# Minibinder mutations against a GNAT family acetyltransferase

The target was an N-acetylglutamate synthase-like GNAT family acetyltransferase from Micromonosporaceae.

Target sequence: MSTHTSDSRVTVRKAVADDAPFIDEALADAFGSTMMAVHDELVDATGDAAAVAERHGNRVGVITYRHDGTQTWEILSLAATEPGTGAGSALLDWLRAEAIRQRVTRLWLVTTNENLAALRFYQRRGFDLLRVERDAVTRARRLKPSIPLEDDGIPIRHELVLELRL

Starting binder: NARELAVEKLEALEEAFKEEGKFSDIDREFFEEMIDMLRSPEFTIKSAYAIMRAYKKKVSPIIYMFVFEIYHALKKAE

A model of the two together, with the target as the first chain:
Amino acid sequence: MSTHTSDSRVTVRKAVADDAPFIDEALADAFGSTMMAVHDELVDATGDAAAVAERHGNRVGVITYRHDGTQTWEILSLAATEPGTGAGSALLDWLRAEAIRQRVTRLWLVTTNENLAALRFYQRRGFDLLRVERDAVTRARRLKPSIPLEDDGIPIRHELVLELRL
Amino acid sequence: NARELAVEKLEALEEAFKEEGKFSDIDREFFEEMIDMLRSPEFTIKSAYAIMRAYKKKVSPIIYMFVFEIYHALKKAE
């Protein structure tokens, strides 16, 4: 049992309407917009639902998701505004628990080939690399021209589908 | 200044969408409300955001996306 961490811990709660400015800003800061071009569609990344991470009474992260049928949810975005606090793990743990409560059997998400941090993060937490959609980002730029061509010397070309079975 | 640049971008964007023929009366109203707010002596980032929220579900998603990008760039500059 930790003896000194109660004030420093991250807690997670379902988002409410008052969280919208925080969610919009967190997504815009992380991804340039609240709209995402993924799997050949323009998607409102604020989703059907969201959870917010809090630390010391301040919002420090958000996970957004949408329903994809009766037993599957898609994670649309995960953004932590303070790195190194464990907010991402806490948000994903909350979502997994909520999905189980609602009898969801599958979570999935799309990331891109250059996003090594996301690949490590999700795979370490049980997500499996299901599929590569070659050159899907090239098509996505027709919907969202602001998607950069590269990051840190890595061309951004492909969508990667990750899946967690619950 | 950043507001003037944002207004110029909004006006250019509005004209581009008018020429494409996919431009509803609500889309026009959204552009005009944003431009009027950015020109107003009562301008605040909060008031511009309130307009964004009021129109999000009413306007074309692609128009909303581009206008939001202009708004966000303005917010970062202010």
């Amino acid at each position: 049992m930790s003896t000194h961490t109660s004030d420093s811990r991250v807690t997670v709660r379902k988002a409410v309407a008052d969280d919208a400015p925080f969610i919009d800003e967190a997504l815009a800061d992380a991804f340039g917009s609240t709209m995402m071009a993924v799997h050949d569609e323009l998607v409102d990344a604020t989703g059907d639902a969201a959870a917010v991470a809090e630390r010391h009474g301040n919002r420090v992260g958000v996970i957004t998701y949408r329903h994809d049928g009766t037993q599957t949810w898609e994670i649309l975005s995960l953004a932590a505004t303070e790195p190194g606090t464990g907010a991402g793990s806490a948000l994903l743990d909350w979502l997994r628990a909520e999905a189980i409560r609602q009898r969801v059997t599958r979570l999935w998400l799309v990331t891109t080939n250059e996003n090594l941090a996301a690949l490590r993060f999700y795979q370490r937490r049980g997500f499996d690399l299901l599929r590569v959609e070659r050159d899907a980002v090239t098509r996505a730029r027709r919907l969202k021209p602001s998607i950069p061509l590269e990051d840190d010397g890595i061309p951004i070309r492909h969508e990667l589908v990750l899946e967690l079975r619950l | 200044n950043a507001r003037e640049l944002a207004v110029e971008k909004l006006e250019a964007l509005e004209e581009a969408f008018k020429e494409e023929g996919k431009f509803s009366d609500i889309d026009r109203e959204f552009f005009e409300e944003m431009i009027d707010m950015l020109r107003s002596p009562e301008f605040t980032i909060k008031s511009a955001y309130a307009i964004m929220r009021a129109y999000k579900k009413k306007v074309s998603p692609i128009i909303y996306m581009f206008v939001f990008e202009i708004y966000h760039a303005l917010k970062k500059a202010e």

Every structure and binding outcome described here came from computational prediction, not from measurement.

## K56R and I62Q

The candidate carrying K56R and I62Q was predicted to bind better than the starting design and became the parent sequence. In a binder loop, Arg56 kept the salt bridge to target Asp44 and the hydrogen bond to target Thr46 that lysine had made. On binder helix 4, Ile62 had only grazed the target's Leu42 and Leu143. Gln62 packed against Leu42 and hydrogen-bonded to the backbone of Leu143, something a hydrocarbon side chain cannot do. The binder's neighbouring Pro61 also settled against Leu42.

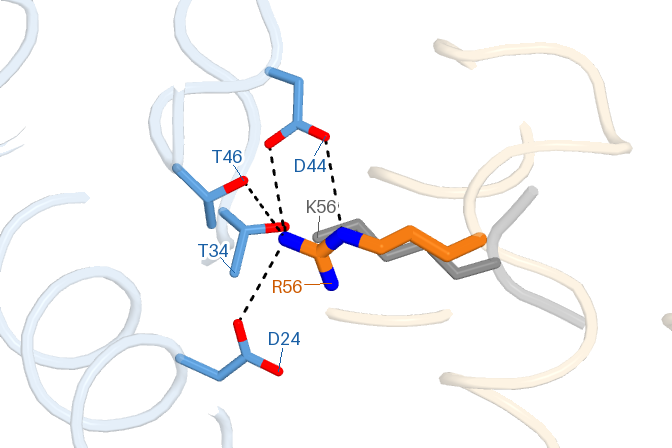
Binder mutation K56R near target Asp24, Thr34, Asp44 and Thr46, with the old side chain in gray, the new one in orange and target residues in blue. In every panel, a dashed line is a polar contact in that particular model; the text counts only contacts that most of the models share.

## R56K

Reversing the loop mutation with R56K left computed binding about the same, so the parent sequence kept its arginine. Lysine again reached target Asp44 and Thr46, although binder Pro61 lost its packing on target Leu42. Either long, positive side chain seemed adequate here, which pointed to I62Q as the main source of the earlier gain.

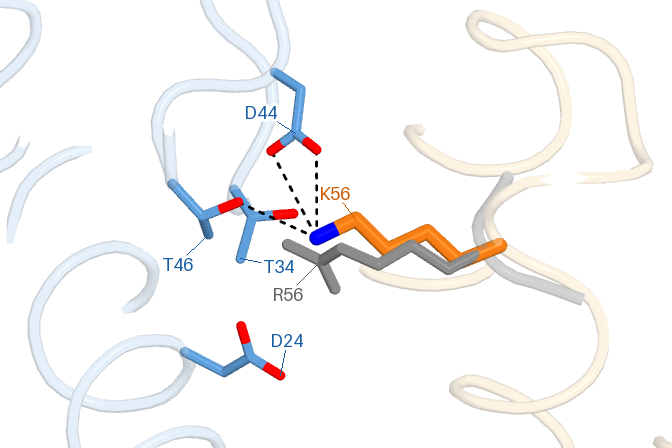
Binder mutation R56K near target Asp24, Thr34, Asp44 and Thr46.

## R53Q, E69D and H72M

With R53Q, E69D and H72M together, computed binding went down sharply, and the candidate was dropped. On binder helix 3, neutral Gln53 could not keep arginine's salt bridge to target Asp24. On helix 4, Asp69, one carbon shorter than glutamate, lost the hydrogen bond to target Ser146. Met72 gave up histidine's hydrogen bond to target Asp29 and only brushed target Glu25 and Ala28. Each mutation removed a polar contact, so the loss could not be assigned to any one of them.

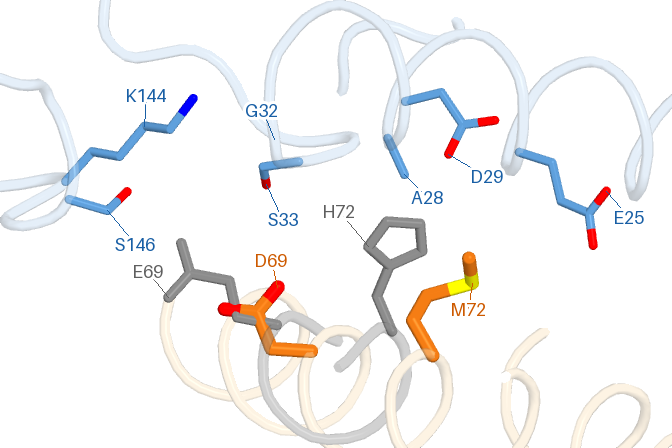
Binder mutations H72M and E69D near target Glu25, Ala28, Asp29, Gly32, Ser33, Lys144 and Ser146.

## E69W and K75N

E69W with K75N made the design far less likely to bind, by the model, and neither was kept. In the parent sequence, these helix 4 positions had supplied the hydrogen bond to target Ser146 and a salt bridge to target Glu25. The candidate could not be placed reliably on the target, so its contacts were unknown. Tryptophan's bulk and asparagine's lack of charge were both plausible causes.

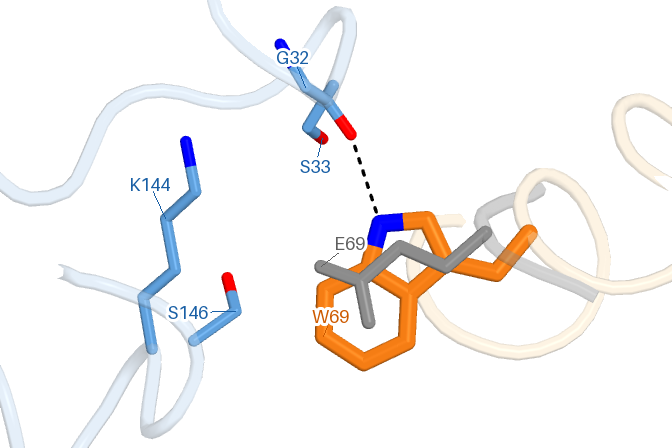
Binder mutation E69W near target Gly32, Ser33, Lys144 and Ser146.

## R56K and F66D

Pairing R56K with F66D gave a candidate expected to be a weaker binder, and the parent sequence stood. Lys56 preserved the loop's contacts and had made little difference alone, which implicated F66D. On binder helix 4, Phe66 had lain against target Pro145, a favourable pairing of an aromatic ring with a proline ring. Small, charged Asp66 found no lasting contact. The binder's Arg53 salt bridge and Glu69 hydrogen bond also disappeared, suggesting that the disturbance spread.

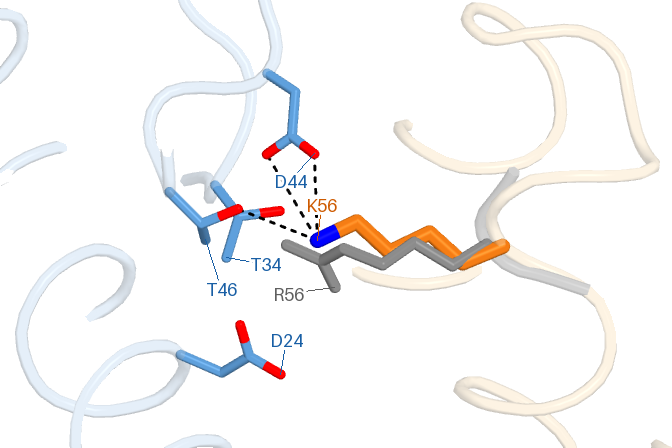
Binder mutation R56K near target Asp24, Thr34, Asp44 and Thr46.

## R53E, F68Y and H72F

Predicted binding was essentially unchanged by R53E, F68Y and H72F, which were not carried forward. Glu53 replaced the salt bridge to target Asp24 with a like charge close by. On binder helix 4, Tyr68 packed on target Ser33 and Thr34 but no longer on Ala28. Phe72 still covered target Ala28 and Asp29, without histidine's hydrogen bond. These contacts did not explain the level result, and a gain from one mutation may have masked a loss from another.

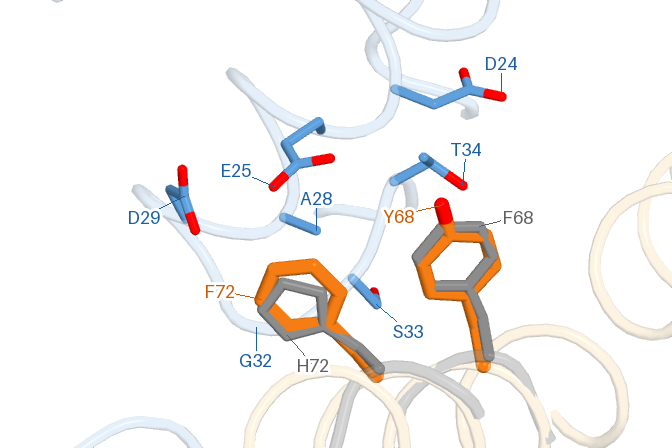
Binder mutations F68Y and H72F near target Asp24, Glu25, Ala28, Asp29, Gly32, Ser33 and Thr34.

## S47G, A54K and M65L

Computed binding went up with S47G, A54K and M65L, and all three entered the parent sequence. Positions 47 and 54, on binder helix 3, had no persistent contact with the target before or after. On helix 4, Leu65 kept methionine's packing against target Met35 and Lys144 and added Leu42, while binder Gln62 gained packing on target Leu143. Branched leucine may have filled this largely nonpolar patch more snugly, although indirect effects of the helix 3 mutations could not be excluded.

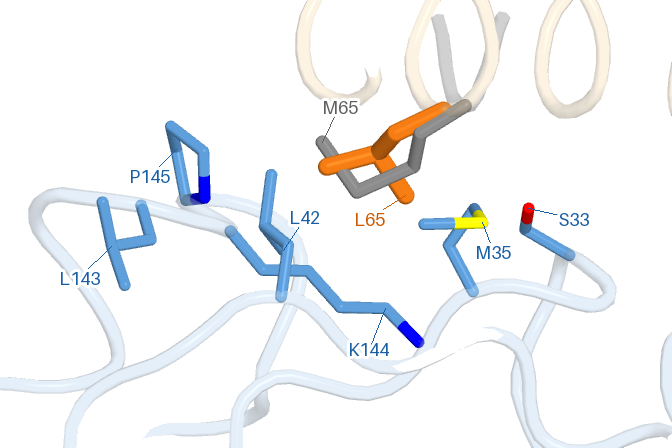
Binder mutation M65L near target Ser33, Met35, Leu42, Leu143, Lys144 and Pro145.

## R53A

R53A alone was predicted to bind much worse and was discarded. Alanine could not form the salt bridge to target Asp24, and nearby contacts rearranged. Binder Tyr49 lost its packing on target Pro21 and its hydrogen bond to Asp24, while binder Arg56 switched its salt bridge from target Asp44 to Asp24. Arg53 therefore seemed to help organize this region. Charge was probably not the whole explanation, since glutamate had been tolerated here alongside other mutations.

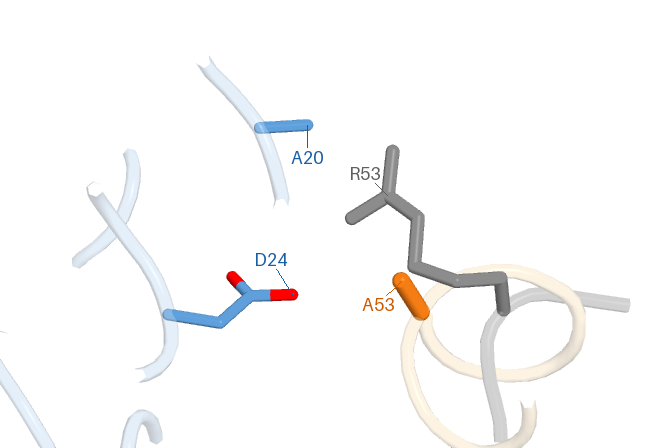
Binder mutation R53A near target Ala20 and Asp24.

## R56N, L65V and F66Y

The combination of R56N, L65V and F66Y was expected to be a far weaker binder, leaving the parent sequence in place. Short, neutral Asn56 lost the links to target Asp44 and Thr46, although binder Lys57 took up a salt bridge to Asp44. Val65 retained target Met35 and Lys144 but fell short of Leu42. Tyr66 packed on target Pro145 as phenylalanine had. The two shortened side chains were the likelier causes, though neither was tested alone.

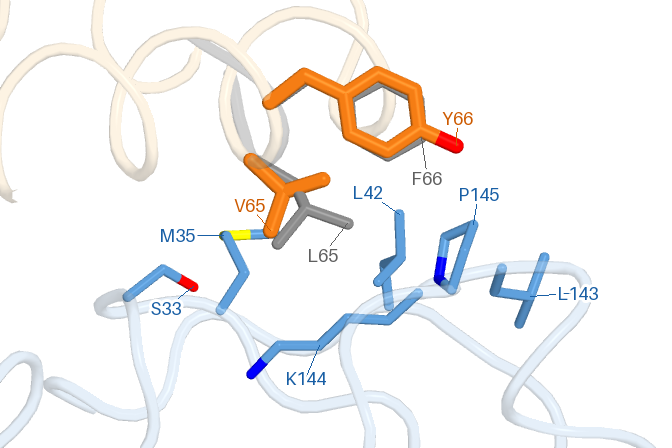
Binder mutations L65V and F66Y near target Ser33, Met35, Leu42, Leu143, Lys144 and Pro145.

## K57R and E69P

By the model, K57R with E69P was less likely to bind, and the pair was set aside. In the binder loop, Lys57 had made only glancing contact with target Asp44. Arg57 formed a salt bridge to it and hydrogen-bonded to the target's Thr46 and Gly47 backbone. However, Pro69 lost the hydrogen bond to target Ser146, and binder His72 shifted its hydrogen bond from target Asp29 to Glu25. Proline lacks the backbone NH that a helix relies on, so strain in helix 4 may have outweighed the richer loop contacts.

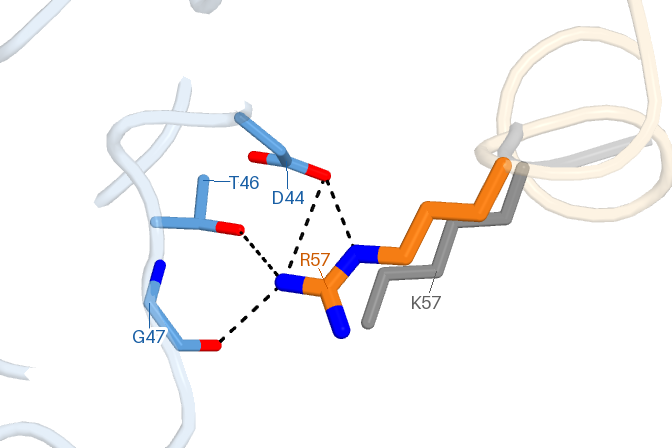
Binder mutation K57R near target Asp44, Thr46 and Gly47.

## R56L and H72Y

A large fall in computed binding followed R56L and H72Y, so neither was retained. Nonpolar Leu56 could form neither the salt bridge to target Asp44 nor the hydrogen bond to target Thr46. Tyr72 reproduced histidine's packing on target Ala28 and its hydrogen bond to Asp29. The loop mutation was thus the more probable cause, consistent with the result for the candidate containing Asn56.

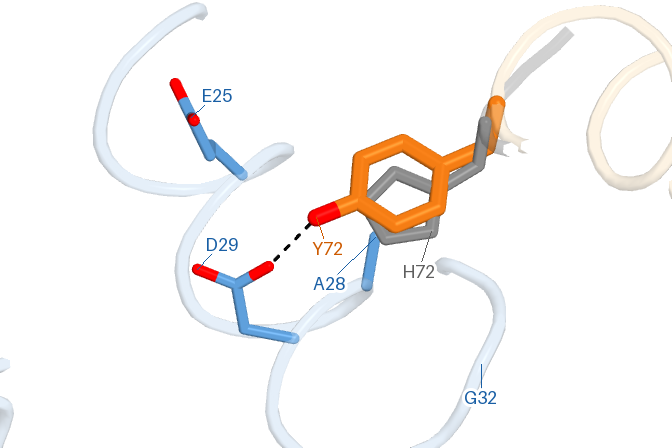
Binder mutation H72Y near target Glu25, Ala28, Asp29 and Gly32.

## Y49A and K75R

The candidate with Y49A and K75R was predicted to bind far worse and went no further. On binder helix 3, Tyr49 had laid its ring against target Pro21 and Asp24 and hydrogen-bonded to the latter. Alanine did neither, and binder Arg53 also lost its salt bridge to Asp24. Arg75 kept the salt bridge to target Glu25 and added another to Asp29. That extra charge pairing apparently could not make up for the missing tyrosine.

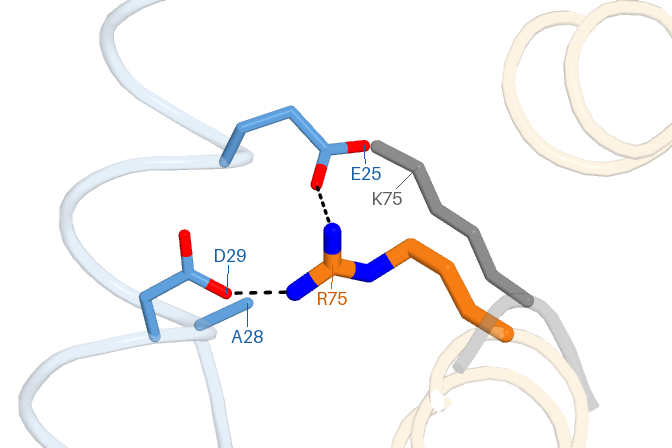
Binder mutation K75R near target Glu25, Ala28 and Asp29.

## F66L, F68L and E69I

Together, F66L, F68L and E69I left the design much less likely to bind, by the model, and were rejected. They removed the binder's aromatic rings facing target Pro145 and the Ala28, Ser33 and Thr34 patch, along with the carboxylate that had reached target Ser146. No dependable bound arrangement emerged, so the individual effects could not be read. Hydrophobic side chains alone did not seem sufficient along this part of helix 4.

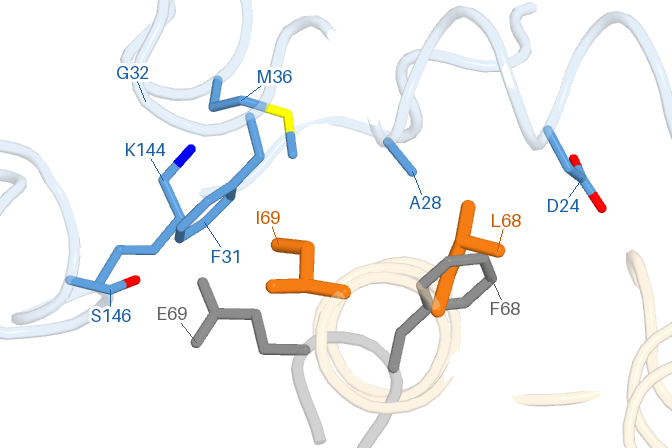
Binder mutations F68L and E69I near target Asp24, Ala28, Phe31, Gly32, Met36, Lys144 and Ser146.

## F68Y

On its own, F68Y was expected to give a stronger binder, and it joined the parent sequence. Tyr68 packed on target Ala28, Ser33 and Thr34 just as phenylalanine had, while binder Gln62 lost its packing on target Leu143. No new hydrogen bond appeared, so the contacts did not account for the gain. The hydroxyl may simply have suited this partly polar surface. The result also supported the idea that Tyr68 had offset losses when combined with R53E and H72F.

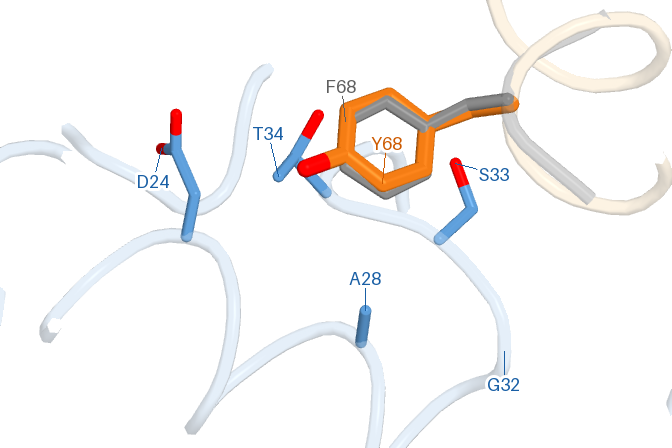
Binder mutation F68Y near target Asp24, Ala28, Gly32, Ser33 and Thr34.

## L65Y

Computed binding went down steeply with L65Y, and leucine was kept. Tyr65 still packed on target Met35 and Lys144, added Ser33 and Pro145, and hydrogen-bonded to both the side chain and backbone of Ser146. However, it left target Leu42, and binder Tyr68 lost its packing on target Ala28 and Ser33. The larger ring may have crowded its neighbour, making its new contacts a poor exchange.

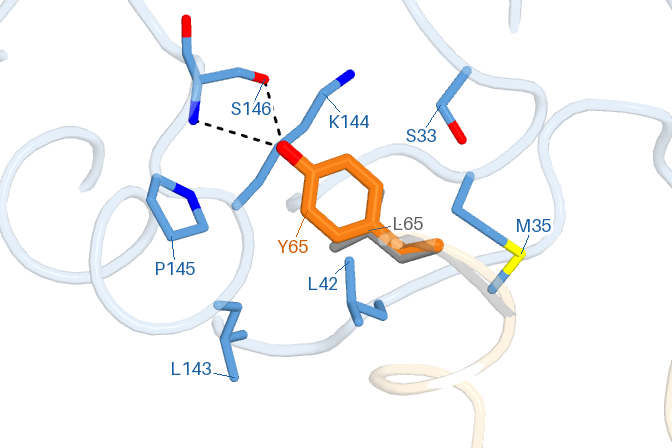
Binder mutation L65Y near target Ser33, Met35, Leu42, Leu143, Lys144, Pro145 and Ser146.

## The resulting design

The best design carried S47G, A54K, K56R, I62Q, M65L and F68Y. It was predicted to bind far better than the starting design, with a confidently modelled interface.

Final binder: NARELAVEKLEALEEAFKEEGKFSDIDREFFEEMIDMLRSPEFTIKGAYAIMRKYRKKVSPQIYLFVYEIYHALKKAE

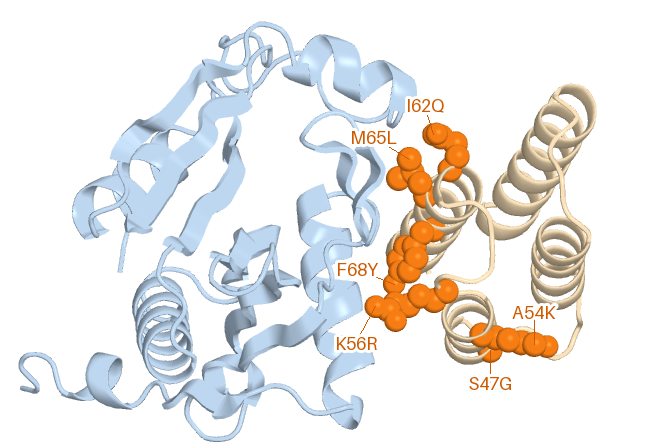
The final complex, with the target in pale blue, the binder in pale orange and side chains that differ from the start as orange spheres.

## What the predictions favored

On binder helix 3 and the following loop, the predictions favored long side chains able to engage the target's aspartates. Tyr49 and Arg53 met target Asp24, with the tyrosine also covering Pro21, and arginine or lysine at 56 reached target Asp44 and Thr46.

Along binder helix 4, they favored glutamine at 62 for the backbone of target Leu143, and a medium-sized nonpolar leucine at 65 for target Met35, Leu42 and Lys144. An aromatic ring suited position 66 against target Pro145, tyrosine suited 68 against target Ala28 to Thr34, and glutamate at 69 reached target Ser146. Farther along, His72, Lys75 and Lys76 faced the target's acidic Glu25 and Asp29. Other aromatic rings kept the packing at 72, though none was tested alone.

The clearest things to avoid were alanine at 53, tyrosine at 65 and aspartate at 66. Predicted binding also fell whenever Tyr49, Glu69 or the positive charge at 56 was removed, although those mutations always came with others. Across the candidates, new contacts did not rescue predicted binding when these established ones were lost.